# Designing a minibinder for a DUF1579 protein

The target is a DUF1579 domain-containing protein from Actinomycetota, possibly just one domain of it. Its site spans strands and loops, where hydrophobic patches lie among charged side chains.

Target sequence: MTTNPALQPLEFLVGDWEMDLFNAEFLPDPETRVRGSATFAWVEQGAALVMRQGDNATWIIGRDDSADDFHVLYSDDRGVSRVYRMTFDGHRWTLQRNTAEFSQRFEATIGTEGTTIEGRWEKSFDAGENWQHDFNINYTKTTP

Starting binder, 74 residues: KLYAGGLTYEEAVERRKKQIKKDKKAWLKAKENLANADVSKLDIEELAKYKTDIDAKRHKLVKDIKDLSDLLNQ

Predicted complex (target, then binder):
């Protein structure tokens, strides 16, 4: 890792993870669980961290060298393109995207072994004045 | 005062009300599509397609309602 040392704290993410979505407000049964997979890998010799989510979604995580936080470009095969601000302090991982009519935020706690992530998404339709629960999502590392 | 397309105030209000009815119908259809899907056969990415459609339709509906409210409060 040689090109952006500010990304080094994210090294624990590198590898394969199982995703487990549950407690979704948009499903009739909150006990319903839906699974997915994610793979994090460095690109450009550590200048960015890329997450591949299943077969059809990509997160590109980088950091502007003049900023204190990270930016994430999300894109997928529906043609969705979204930019989130991301923070990470060793134990808490957050993402947030604010627009006037549809905002999203994510907060997660990293397990002490760095092999579990327990997260929750929220959404707002009023520019972040009111936030409502969207779903929970847990990540479990499947590679050492 | 004339609005987009040369409309009177009353015509502009009625046009926006018609759009809101269409938006609500689209939002309800998106919710119905998920309700008809067999969620036990979906992964997260497949589920996200339904969810994003629902949220997008709600976003459009909320925006159009706010725009009507703004017009009514002139």
């Amino acid at each position: 890792m040689t090109t952006n040392p500010a990304l080094q704290p994210l090294e624990f993410l590198v590898g394969d993870w199982e995703m487990d979505l549950f407690n979704a407000e948009f499903l009739p049964d909150p006990e319903t669980r839906v699974r997915g997979s994610a793979t994090f890998a460095w690109v450009e010799q550590g200048a960015a961290l890329v997450m591949r989510q299943g077969d059809n979604a990509t997160w590109i995580i980088g950091r502007d060298d003049s900023a204190d936080d990270f930016h994430v470009l999300y894109s997928d095969d529906r043609g969705v393109s979204r930019v989130y601000r991301m923070t990470f302090d060793g134990h808490r991982w957050t993402l947030q995207r604010n627009t006037a009519e549809f905002s999203q935020r994510f907060e997660a706690t990293i397990g002490t072994e760095g092999t579990t992530i327990e997260g929750r998404w929220e959404k707002s339709f009023d520019a972040g004045e009111n936030w409502q629960h969207d779903f929970n999502i847990n990540y479990t590392k499947t590679t050492p | 005062k004339l609005y987009a397309g040369g409309l009177t105030y009353e015509e502009a209000v009625e046009r926006r009300k018609k759009q809101i009815k269409k938006d609500k119908k689209a939002w309800l259809k998106a919710k119905e599509n998920l309700a008809n899907a067999d969620v036990s056969k979906l992964d997260i990415e497949e589920l996200a397609k339904y969810k994003t459609d629902i949220d997008a339709k709600r976003h459009k509906l909320v925006k159009d309602i706010k725009d009507l409210s703004d017009l009514l409060n002139q």

All structures and binding outcomes here are computed predictions, with none measured. The starting binder meets the target mainly through helix 2, with help from helix 1 and the loop between them. Each step mutates the best design so far, called the incumbent, and is compared with it.

## The middle of helix 2

Step 1. What does K to V at position 51 do?

Result: Predicted affinity decreases sharply. Binder K51 lies against target F26 and F135 and forms a salt bridge with target D134, although the target's positive K123 is close. Valine has neither lysine's reach nor its charge, and the variant cannot be placed reliably on the target.

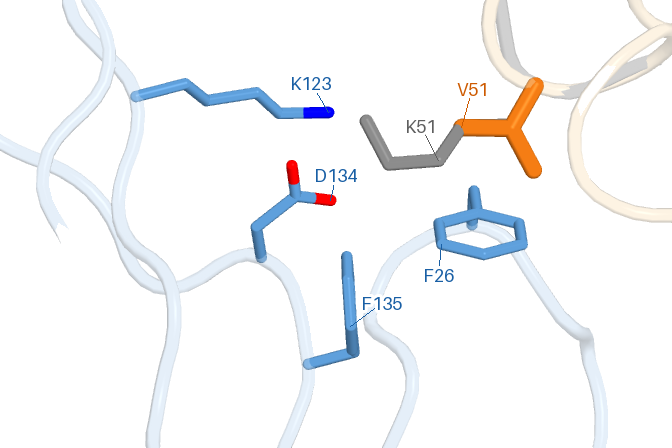
K to V at position 51, overlaid on the earlier pose, with the old side chain gray, the new one orange and target F26, K123, D134 and F135 blue. Here and below, any dashes link polar atoms that lie close in one sampled model; the text goes by what most predictions agree on, which may be fewer bonds.

Step 2. How does K to L at position 51 fare?

Result: There is again a large decrease in predicted affinity, with no dependable pose. Leucine could in principle cover more of the target's two phenylalanines than valine, but it cannot pair with D134.

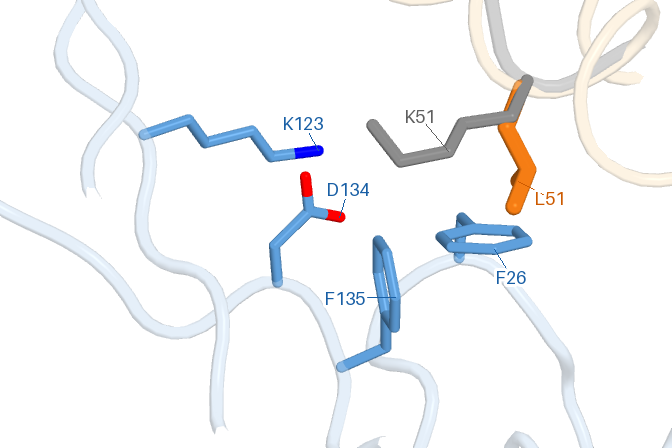
K to L at position 51, overlaid near target F26, K123, D134 and F135.

Step 3. What about K to Y at position 51?

Result: Predicted affinity decreases steeply, so the starting design remains the incumbent. No convincing complex emerges. A ring might seem suited to the target's aromatic patch, but tyrosine is bulky and neutral, and apparently cannot replace a flexible chain with a charged tip.

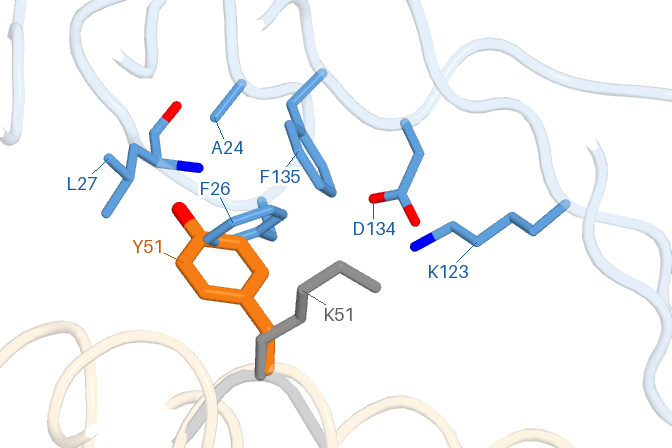
K to Y at position 51, overlaid near target F26, L27, D134 and F135.

## Helix 1 and the connecting loop

Step 4. What follows from K to R at position 31?

Result: Predicted affinity increases, making this the incumbent. On helix 1, K31 has no consistent partner, whereas R31 forms a salt bridge with target E25 and a hydrogen bond to its backbone. Arginine's longer reach and multiple hydrogen bond donors probably allow both.

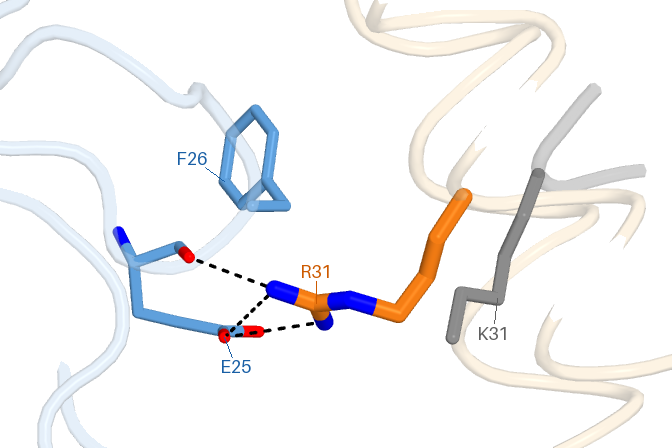
K to R at position 31, beside target E25 and F26.

Step 5. What is the effect of L to K at position 42?

Result: A large decrease in predicted affinity rules it out. Binder L42, in the loop, only grazes target V34, so its contacts do not explain why the variant has no reliable pose. The leucine may support the binder's own shape.

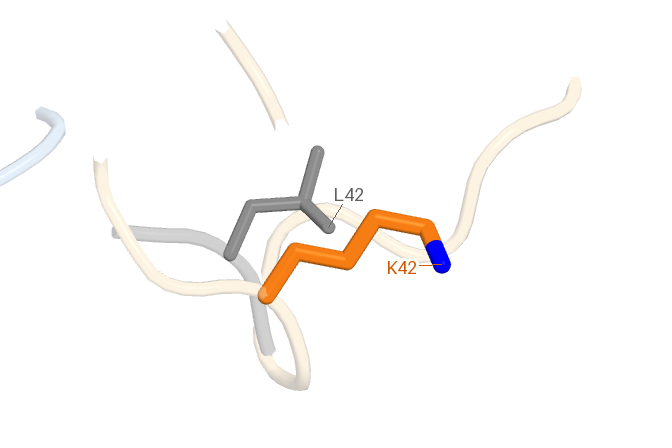
L to K at position 42, overlaid on the earlier pose, with no target residue close enough to draw.

## Charged positions on both helices

Step 6. What happens with R to K at position 31 plus D to E at position 55?

Result: Predicted affinity decreases greatly, and the binder's placement becomes uncertain. In the incumbent, R31 engages target E25, while D55 on helix 2 pairs with target K123 and rests against F102 and F125. A longer glutamate might disturb that pairing or approach the nearby target acids E25 and D134, but this step cannot separate the mutations.

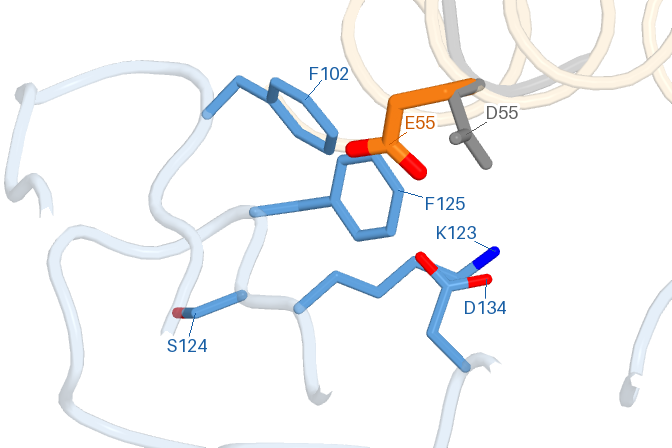
D to E at position 55, overlaid near target F102, K123, F125 and D134.

Step 7. How does K to Q at position 51 compare?

Result: The decrease in predicted affinity is large, with no trustworthy pose. Glutamine is flexible and can donate hydrogen bonds, yet it cannot reproduce the salt bridge to target D134. This suggests that the charge matters.

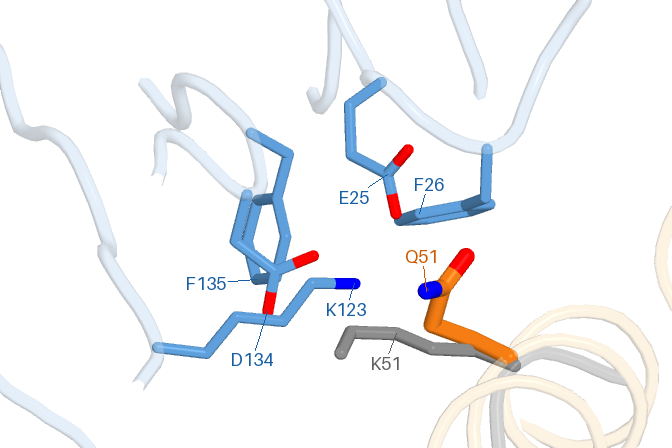
K to Q at position 51, overlaid near target F26, K123, D134 and F135.

Step 8. What does K to L at position 51 do with binder R31 present?

Result: Once more, predicted affinity decreases sharply and the pose is unresolved. The added link from helix 1 seems unable to make up for losing the lysine that touches target F26, F135 and D134.

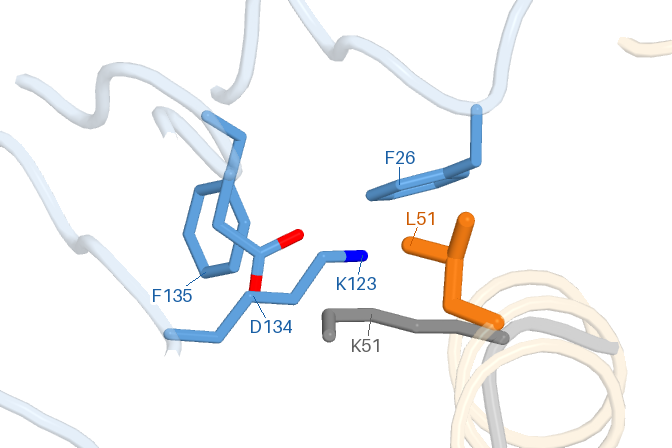
K to L at position 51, overlaid beside target F26, K123, D134 and F135.

## The far end of helix 2

Step 9. What comes of R to K at position 58?

Result: Predicted affinity increases, and K58 is carried forward. Both side chains lean on target F125. Elsewhere, binder A35 gains contact with target P28, and binder H59 loses a hydrogen bond to target E101. These shifts do not clearly explain the gain.

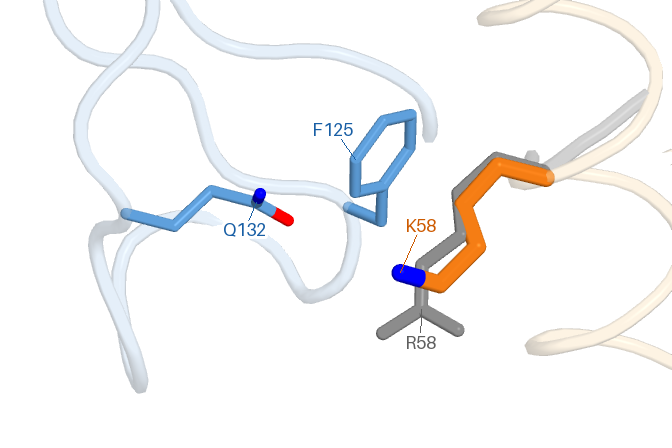
R to K at position 58, beside target F125 and Q132.

Step 10. And H to V at position 59?

Result: An increase in predicted affinity gives a new incumbent. Binder H59 touches target E101 and F125; V59 keeps both and adds F102, although binder A35 parts from target P28. A compact hydrophobic side chain probably fits the two rings better.

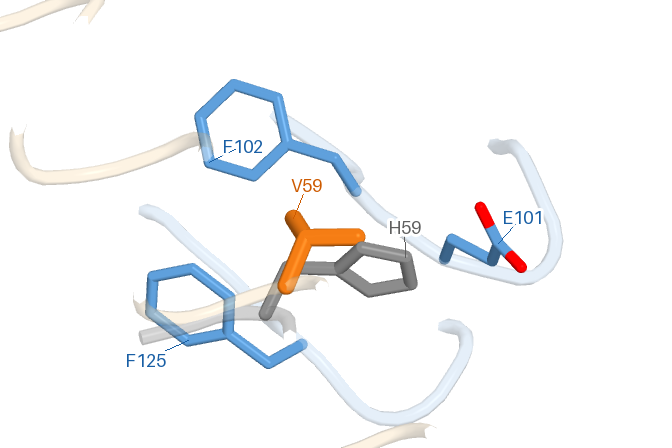
H to V at position 59, beside target E101, F102 and F125.

## Helix 1 and the two ends of helix 2

Step 11. What does R to K at position 31 do alone?

Result: Predicted affinity is about unchanged, and R31 stays. Lysine gives up the bonds to target E25, while binder V39 gains contact with target L27. Those bonds appear dispensable in this background, hinting that position 55 drives the loss in step 6.

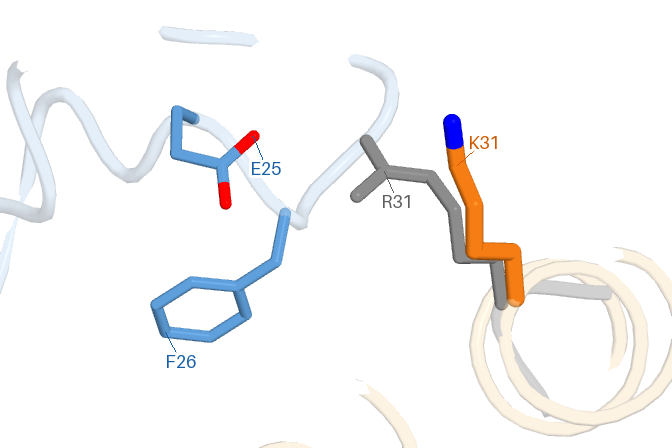
R to K at position 31, beside target E25 and F26.

Step 12. How do L to V at position 34 and E to Y at position 45 fare together?

Result: Predicted affinity increases, and both enter the incumbent. On helix 1, the smaller binder V34 keeps target L27 but no longer reaches F26. Early in helix 2, binder E45 contacts target N56 and hydrogen bonds to Q53; Y45 instead lies along target N56, D76 and D77 and hydrogen bonds to D77.

Binder A35, L47 and K51 gain packing against target P28, L27 and D134, respectively, while binder A48 and K49 lose contacts with target R78. Removing a negative charge near two aspartates may help, but neither mutation can be credited alone.

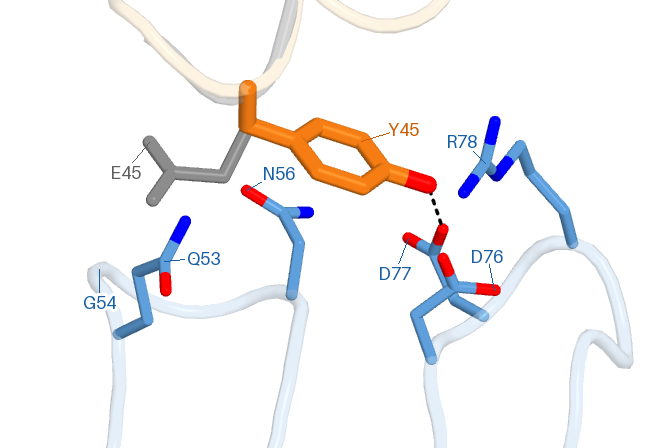
E to Y at position 45, beside target Q53, N56, D76 and D77.

Step 13. What about Y to I at position 45 with K to R at position 63?

Result: Predicted affinity stays roughly level, so neither is kept. Binder I45 touches target N56, A57 and D76 but lacks tyrosine's hydrogen bond to D77. Late in helix 2, R63 forms a salt bridge with target E101, which K63 only brushes. Among other shifts, binder K49 gains a salt bridge to target D77, and binder I44 loses its backbone hydrogen bond to target R35. Gains and losses may cancel.

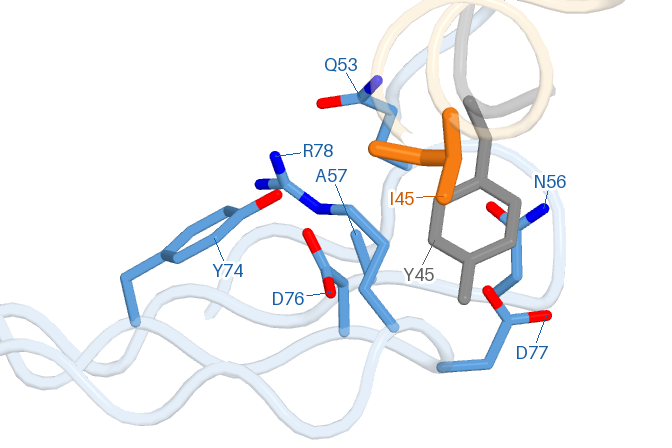
Y to I at position 45, beside target N56, A57, D76 and D77.

Step 14. What follows from R to K at position 31 with V to Y at position 59?

Result: The pair decreases predicted affinity. Binder K31 lets go of target E25, and binder Y59 retains target E101 but loses F102 and F125. Binder K51 also loses packing against target D134, while binder K49 and I54 gain target R78 and F26, respectively. Since the mutation at 31 is neutral in step 11, tyrosine's bulk is the likelier cause, though the background differs.

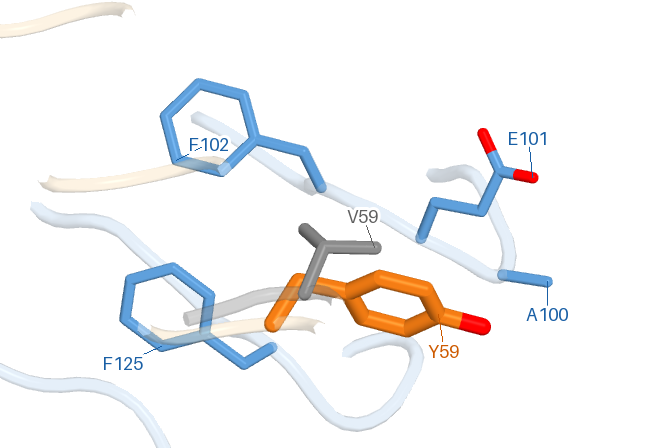
V to Y at position 59, beside target E101, F102 and F125.

## Helix 2 and the target's charged residues

Step 15. What does Y to R at position 45 do?

Result: Little changes in predicted affinity, and Y45 remains. Arginine replaces tyrosine's hydrogen bond to target D77 with salt bridges to D76 and D77 and hydrogen bonds to N56 and Y74. Repulsion from nearby target R78, and the cost of stripping water from a charge, may offset these bonds.

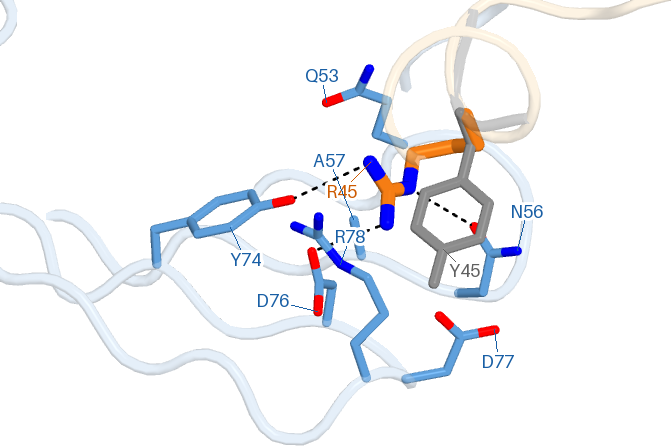
Y to R at position 45, beside target N56, Y74, D76, D77 and R78.

Step 16. How does D to R at position 55 fare?

Result: Predicted affinity decreases heavily, leaving no credible pose. Binder D55 sits near target E25 and D134, so a positive charge might look attractive. However, arginine would turn the salt bridge with target K123 into a repulsion and may crowd F102 and F125.

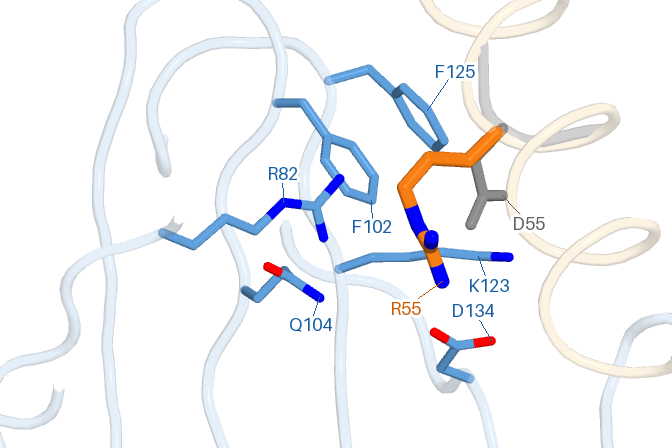
D to R at position 55, overlaid near target F102, K123, F125 and D134.

## The whole interface

The best design comes from step 12 and carries R31, V34, Y45, K58 and V59. Its predicted affinity is far above that of the start, and its interface is modelled with confidence.

Final sequence: KLYAGGLTYEEAVERRKKQIKKDKKAWLKARENVANADVSKLDIYELAKYKTDIDAKKVKLVKDIKDLSDLLNQ

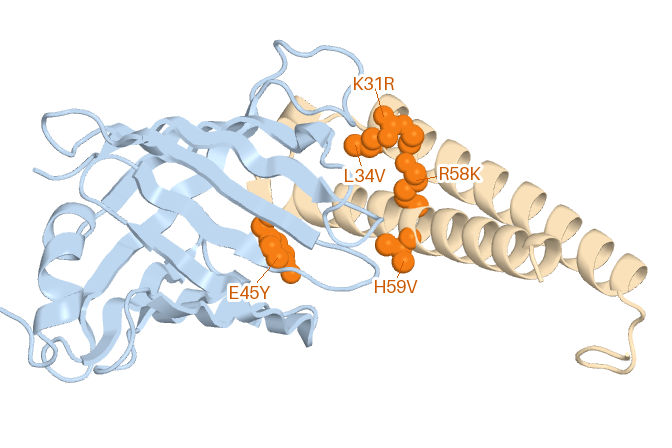
The final complex, with the target pale blue, the binder pale orange and side chains that differ from the start as orange spheres.

The predictions favor a helix with two complementary charges at its center: binder K51 for target D134, and the short binder D55 for target K123, each also lying against aromatic rings. On one side, binder K58, V59 and V62 gather around target F125, with a compact hydrophobic residue preferred at 59. On the other, binder I44 and L47 cover the hydrophobic patch around target L21 and V34, and binder T52 hydrogen bonds to target R78, though these three positions are untested.

The binder's edges appear more tolerant. Tyrosine and arginine serve about equally at 45, valine at 34 maintains contact with target L27, and arginine at 31 helps in one background but matters little in another. The predictions argue against neutral replacements for K51, lysine in place of the loop's L42 and arginine at 55, and, less certainly, against a longer acid at 55 or a bulky tyrosine at 59.